The target is a DUF424 domain-containing protein from a Thermoprotei archaeon.

Target sequence: MPSQPSNAGKDPQTKAKSEKLFFVKVHSHGADVVVAVCDRELLGKNFTEGDFVLEIREEFYGGKLATFDEVYELMRTATIVNVIGEKIVGELVRRKIIEEEALIHICGIPHVQIITV

Starting nanobody, numbered sequentially along the chain: QVQLVESGGGSVQAGGSLRLSCAASGNTFSIYAMGWFRQAPGKEREGVAALDDFIGLKYYADSVKGRFTVSLDNAKNTVYLQMNSLKPEDTALYYCAAAVRPIGGDLSRPEKYDYWGQGTQVTVSA

Folding the sequences together gives this model.
Amino acid sequence: MPSQPSNAGKDPQTKAKSEKLFFVKVHSHGADVVVAVCDRELLGKNFTEGDFVLEIREEFYGGKLATFDEVYELMRTATIVNVIGEKIVGELVRRKIIEEEALIHICGIPHVQIITV
Amino acid sequence: QVQLVESGGGSVQAGGSLRLSCAASGNTFSIYAMGWFRQAPGKEREGVAALDDFIGLKYYADSVKGRFTVSLDNAKNTVYLQMNSLKPEDTALYYCAAAVRPIGGDLSRPEKYDYWGQGTQVTVSA
Repeated sequence: MPSQPSNAGKDPQTKAKSEKLFFVKVHSHGADVVVAVCDRELLGKNFTEGDFVLEIREEFYGGKLATFDEVYELMRTATIVNVIGEKIVGELVRRKIIEEEALIHICGIPHVQIITV
Repeated sequence: QVQLVESGGGSVQAGGSLRLSCAASGNTFSIYAMGWFRQAPGKEREGVAALDDFIGLKYYADSVKGRFTVSLDNAKNTVYLQMNSLKPEDTALYYCAAAVRPIGGDLSRPEKYDYWGQGTQVTVSA
């Protein structure tokens, strides 16, 4: 009888790449194509720190729930990429798509804007 | 080619309210952020309140938190500043500004804004 595959044999890296951890939405704004990305758990949340108030608005971020690879494909179509969240920013840094020096923190949350001319 | 026209300034007693408006015209589709700045005689221009409605970020100077509210009416390309519980130290010339590029967390920095209105005077008497 064939044995059932077990989770113990699965590659965690492959599993993490297939997980839908991000919201991504594509916008037109003037001459720009803007891709907005946030971590899944951030959508709809509000933050206040210091002089800033941040709302992770569904109207801007609340599009497709996507894997990193799906996000990355969409980012390549954009003239502006707007990214917020520890997981998405961390993945972009880990893959050397952005430098750690390019990120800023808004309300304690890492944020990057990538502008392609 | 963005023009900004402020309105709503005037004189008010301390504790009163005013609502400033800033109408944008021209190539308004290029606007990413709008904000309010103020300058009192002998002082540097300072950020008061600003927003990037595109990414959902607002800025409020510490001196106005809880008293002032910035908002945007996209249909009219108009940004508002609701000023409540006004104090004599709020007396200043108030400027509207717009940025035609993303400026992220730099909402309070006047050098990041591309277009400026002529300003509207707010005077708060004791």

Every structure and effect described here comes from computational prediction, and none has been measured.

Against the target, L57->I in CDR2 makes for a worse predicted binder. The binder's L57 lies against target F52, L54 and I106, and isoleucine reaches the same residues, while binder I55 even gains contacts with target Y61 and H111. The contacts don't explain the drop, though branching next to the backbone may fit this hydrophobic patch less well. L57 stays.

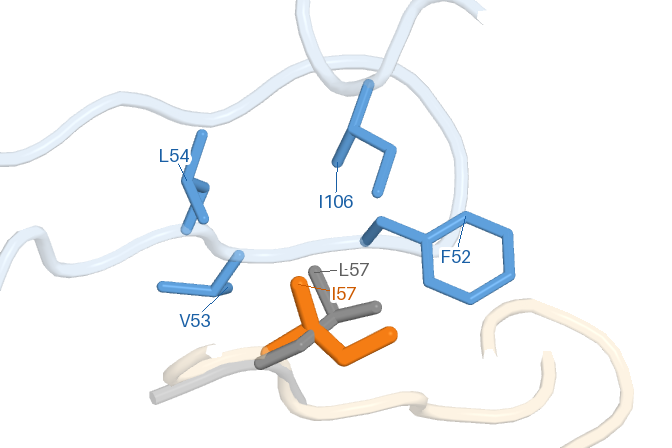
L57->I beside target F52, V53, L54 and I106, with the old side chain gray, the new one orange and the target's residues blue. In every panel, a dashed line is a polar contact in that particular model; the description keeps to bonds found in a majority of the models.

After F29->S in CDR1 and F54->L in CDR2, the binder is predicted to bind tighter. Binder position 29 trades a backbone hydrogen bond to target H29 for one with the backbone of target G30. At binder position 54, leucine lets go of target V34 but keeps the packing on H29 and F60 and the backbone bond to R57. Neither phenylalanine seems essential, although I can't say which mutation helps. This becomes the best design so far.

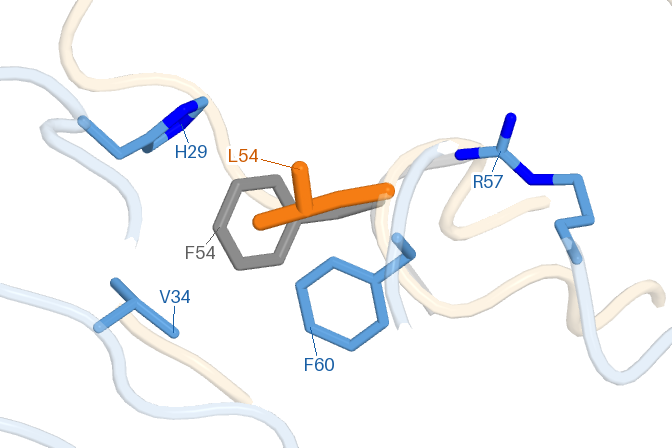
F54->L with target H29, V34, R57 and F60.

So, the variant with L57->P and K58->S in CDR2 versus the best design so far: the variant is expected to bind far more weakly. It no longer settles into a reliable position on the target. Binder L57 had covered the hydrophobic patch, and K58 had paired backbone to backbone with target V53. Proline lacks a backbone NH and suits strands poorly, so it may disrupt this pairing, but the serine could contribute too. Both are dropped.

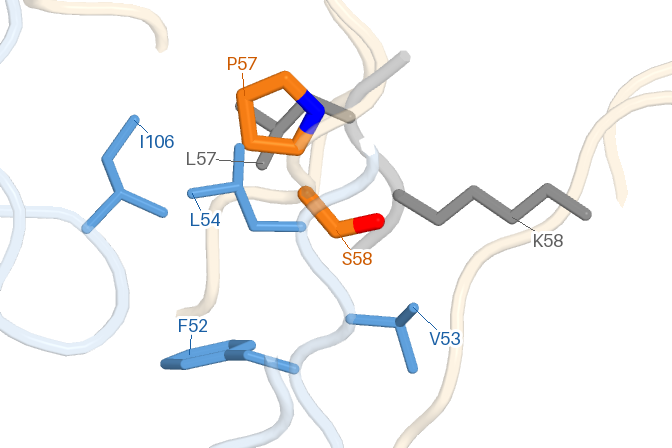
L57->P and K58->S with target F52, V53, L54 and I106.

S30->R in CDR1 gives a worse predicted binder. The serine only grazes target H29, and the arginine only grazes target G30, while binder S29 loses its backbone bond to G30. The long, charged side chain apparently disturbs the loop without finding a partner, so S30 stays.

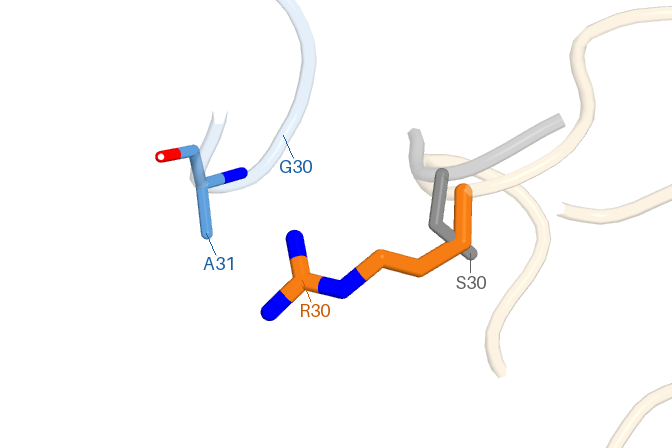
S30->R near target G30 and A31.

With I31->R in CDR1 and L54->I in CDR2, the modelled binding is looser. Binder position 31 loses its backbone hydrogen bond to target H29. Binder I54 still rests on target H29 and reaches N82, but gives up F60 and the bond to R57. Binder I55 also leaves target F60, gaining a backbone bond to Y61, and binder G104 loses its bond to target Q113. The net loss of hydrogen bonds is a plausible cause, and neither mutation is kept.

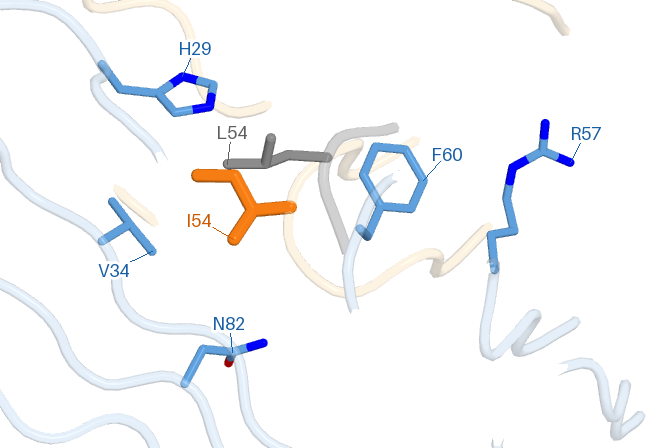
L54->I with target H29, V34, R57, F60 and N82.

Next, S29->D in CDR1 and L54->G in CDR2 versus the best design so far: the variant is predicted to bind tighter. Binder D29 keeps the backbone bond with target G30 and adds one to H29. Binder G54 gives up the packing on target H29 and F60 but retains the backbone bond to R57. Meanwhile, binder D53 forms a salt bridge with target R57, and binder I55 packs against target N82. Glycine may give the loop room to settle, though the credit belongs to the pair. Both carry forward.

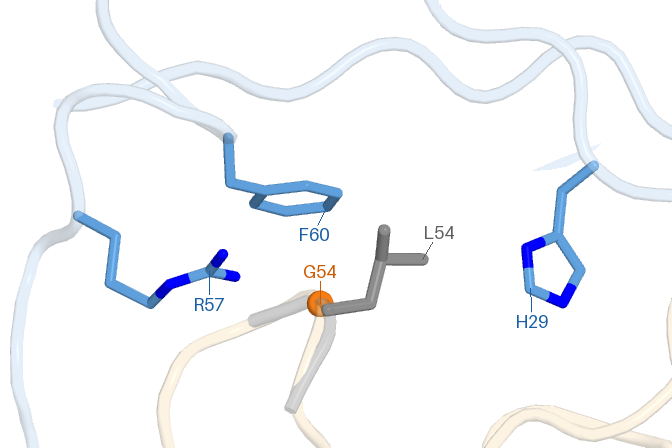
L54->G with target H29, R57 and F60.

Against the target, G56->A in CDR2 with G105->A in CDR3 makes for a much worse predicted binder. Binder A56 keeps the backbone pairing with target E55 and now presses on L54, E55 and Y61. Binder position 105 goes from brushing target F52 and I104 to packing on I104. Binder K58 even gains a salt bridge with target E55, and binder I55 reaches target Q113, but binder L57 loses target L54. I suspect the methyl at 56 displaces its neighbor, though the two effects aren't separated here. Neither is kept.

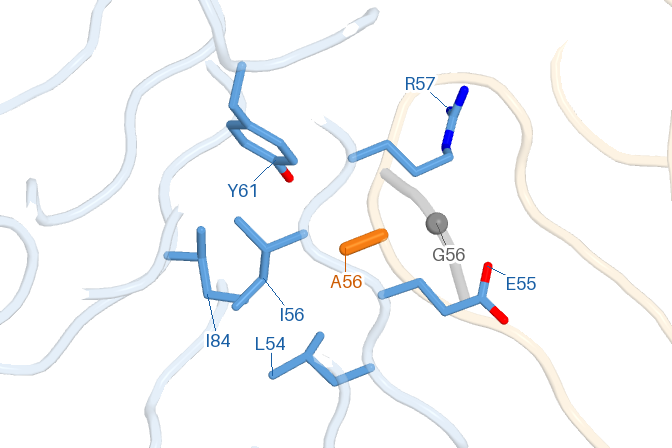
G56->A with target L54, E55, I56, R57, Y61 and I84.

After G105->D alone, the binder is expected to bind tighter. Where the glycine hardly met the target, aspartate packs against target F52, I104 and I106. No salt bridge appears, so the benefit probably comes from filling space at the edge of this patch. It also hints that G56->A was the trouble in the previous pair. This is the new best design so far.

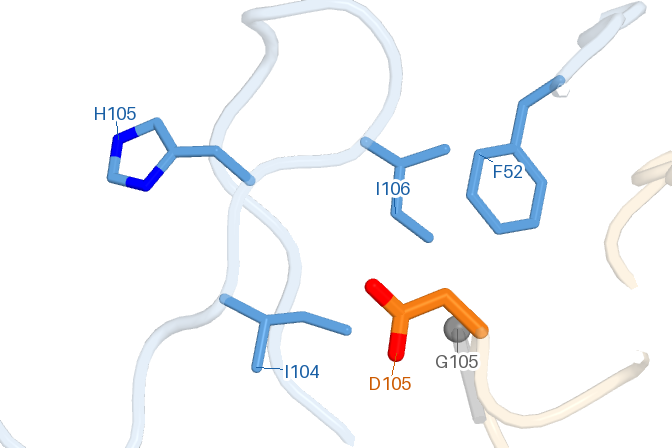
G105->D with target F52, I104, H105 and I106.

So, G56->K in CDR2 versus the best design so far: predicted binding is far weaker. Lysine might look like a natural partner for target E55, whose backbone pairs with the glycine, yet no dependable binding arrangement emerges. The site may lack room for a side chain, or need a backbone shape that only glycine adopts easily. G56 stays.

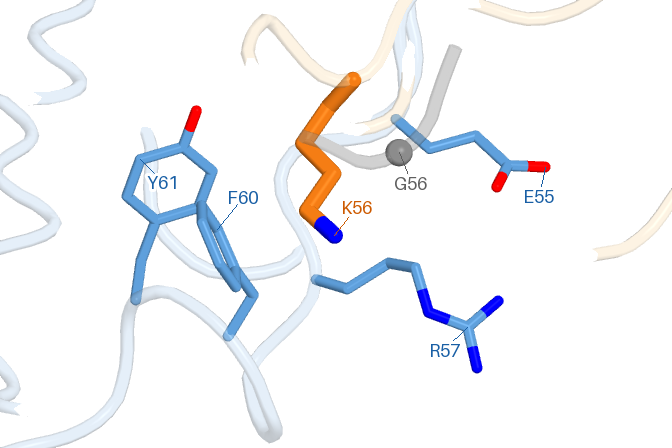
G56->K with target E55, R57, F60 and Y61.

G56->W at the same position makes for a much worse modelled binder. Tryptophan preserves the backbone pairing with target E55, adds another hydrogen bond to it, and lies against target E55 and R57. However, binder D53 loses its salt bridge to that arginine, and binder G54 loses its backbone bond to it. Small, charged and aromatic replacements now all point toward keeping glycine.

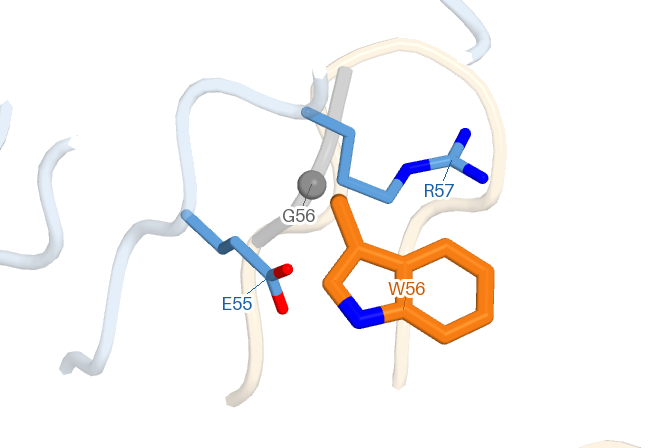
G56->W with target E55 and R57.

After S30->T in CDR1 and L57->M in CDR2, the binder is predicted to bind much more loosely. Threonine skims target H29 just as serine does. Methionine keeps target F52 and I106 but misses target L54. That makes the methionine the likelier culprit, consistent with a patch that prefers leucine's shape, although it isn't tested alone. Both are discarded.

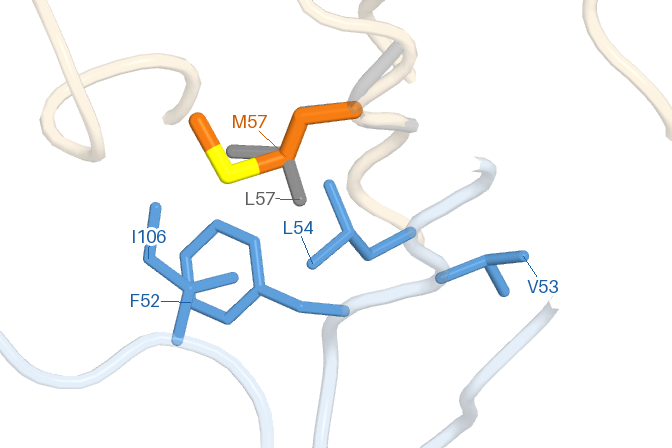
L57->M with target F52, V53, L54 and I106.

Now Y32->P in CDR1 and I55->L in CDR2 versus the best design so far: expected binding is far weaker. Binder Y32 packs on target H29 and I80 and hydrogen bonds to target D32, whereas proline makes no lasting contact. Binder position 55 shifts from target F60 and N82 to H111. The binder's backbone bonds from I31 to target H29 and from G54 to target R57 vanish, as does its Y60 packing on target V53. A new contact between binder L107 and target F52 evidently can't compensate, and the pair is dropped.

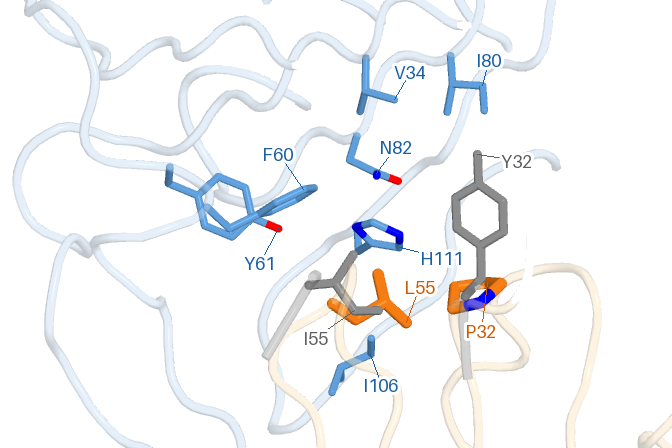
I55->L and Y32->P with target V34, F60, Y61, I80, N82, I106 and H111.

Against the target, I55->L with S108->T in CDR3 makes for a worse predicted binder. Binder position 108 has no consistent contact with either side chain. Binder L55 holds on to target N82 but again loses F60, which suggests that isoleucine's shape is better at reaching that helix residue. The milder drop also suggests that Y32->P added damage in the previous variant. I55 and S108 stay.

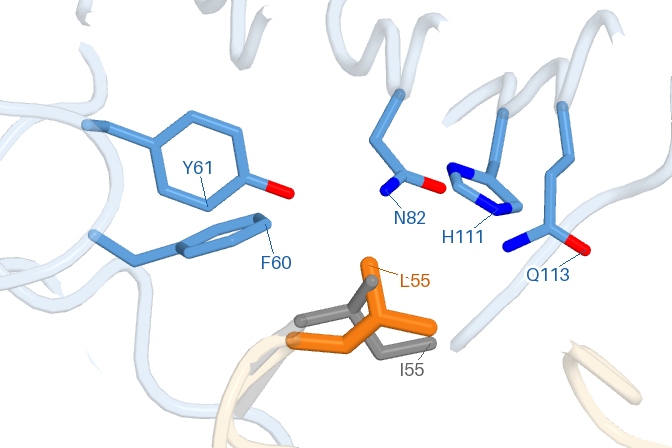
I55->L with target F60, Y61, N82, H111 and Q113.

After G54->P in CDR2, the modelled binding is much looser. Proline packs on target F60, but the backbone hydrogen bond to target R57 disappears, perhaps because the ring constrains the loop. Phenylalanine, leucine and glycine all make this bond, while isoleucine and proline don't, so it seems to matter more than side-chain packing here. G54 stays.

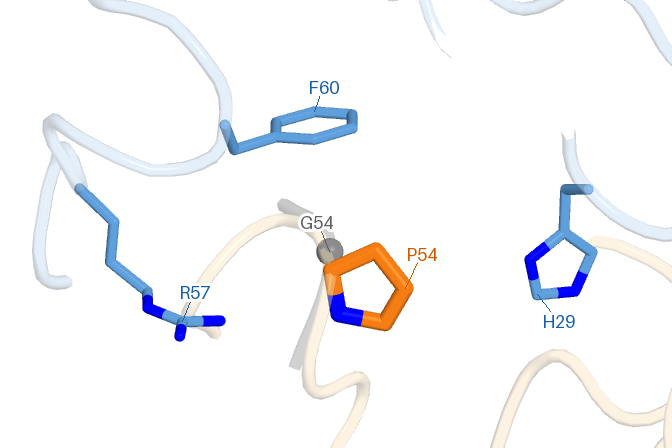
G54->P with target H29, R57 and F60.

So, Y59->L in CDR2 versus the best design so far: the variant is predicted to bind far more weakly. Leucine touches target D51 and F52 as tyrosine does, and the only contact lost is the packing of the binder's framework K65 on target D51. That hardly explains so large a drop, though the flat aromatic ring may cover this surface better. Y59 stays.

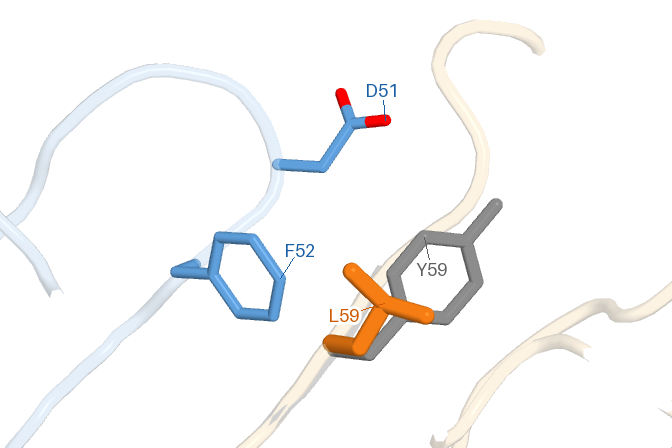
Y59->L with target D51 and F52.

The best design overall carries F29->D, F54->G and G105->D. It is predicted to bind far better than the starting nanobody, with a confidently modelled interface.

Final sequence: QVQLVESGGGSVQAGGSLRLSCAASGNTDSIYAMGWFRQAPGKEREGVAALDDGIGLKYYADSVKGRFTVSLDNAKNTVYLQMNSLKPEDTALYYCAAAVRPIGDDLSRPEKYDYWGQGTQVTVSA

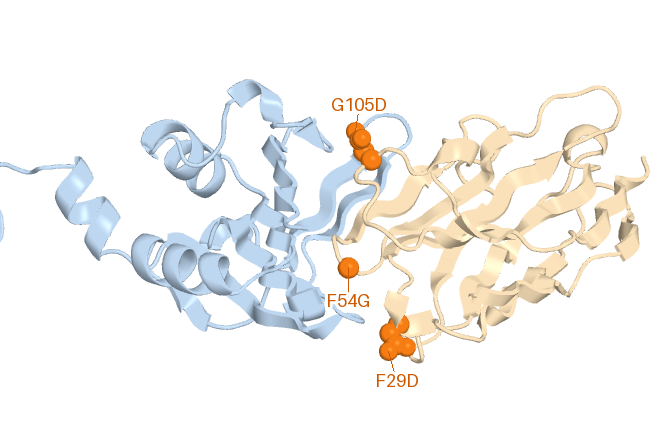
The final complex, with the target pale blue, the binder pale orange and the side chains that differ from the start as orange spheres.

For this target, the predictions favor a binder that pairs its backbone along the target's D51 to E55 stretch, here through binder G56, K58 and Y60, with framework K65 forming a salt bridge to target D51. Within CDR2, they favor glycine at 56, leucine at 57 for target F52, L54 and I106, isoleucine at 55 for target F60 and N82, and tyrosine at 59 for target D51 and F52. Binder position 54 needs no bulk and should preserve the backbone bond to target R57, alongside the salt bridge from binder D53.

On either side of that core, they favor CDR1 backbone bonds from binder D29 and I31 to target H29, serine at 30, and Y32 against target H29, D32 and I80. In CDR3, binder P102 rests on target I80 and I115, and aspartate beats glycine at 105, next to target F52, I104 and I106.

The predictions argue against side chains at binder position 56, proline at 32, 54 or 57, and arginine in CDR1. Even conservative hydrophobic swaps at 55, 57 and 59 appear costly, and extra contacts don't seem to pay when they displace the existing hold on target L54 or R57.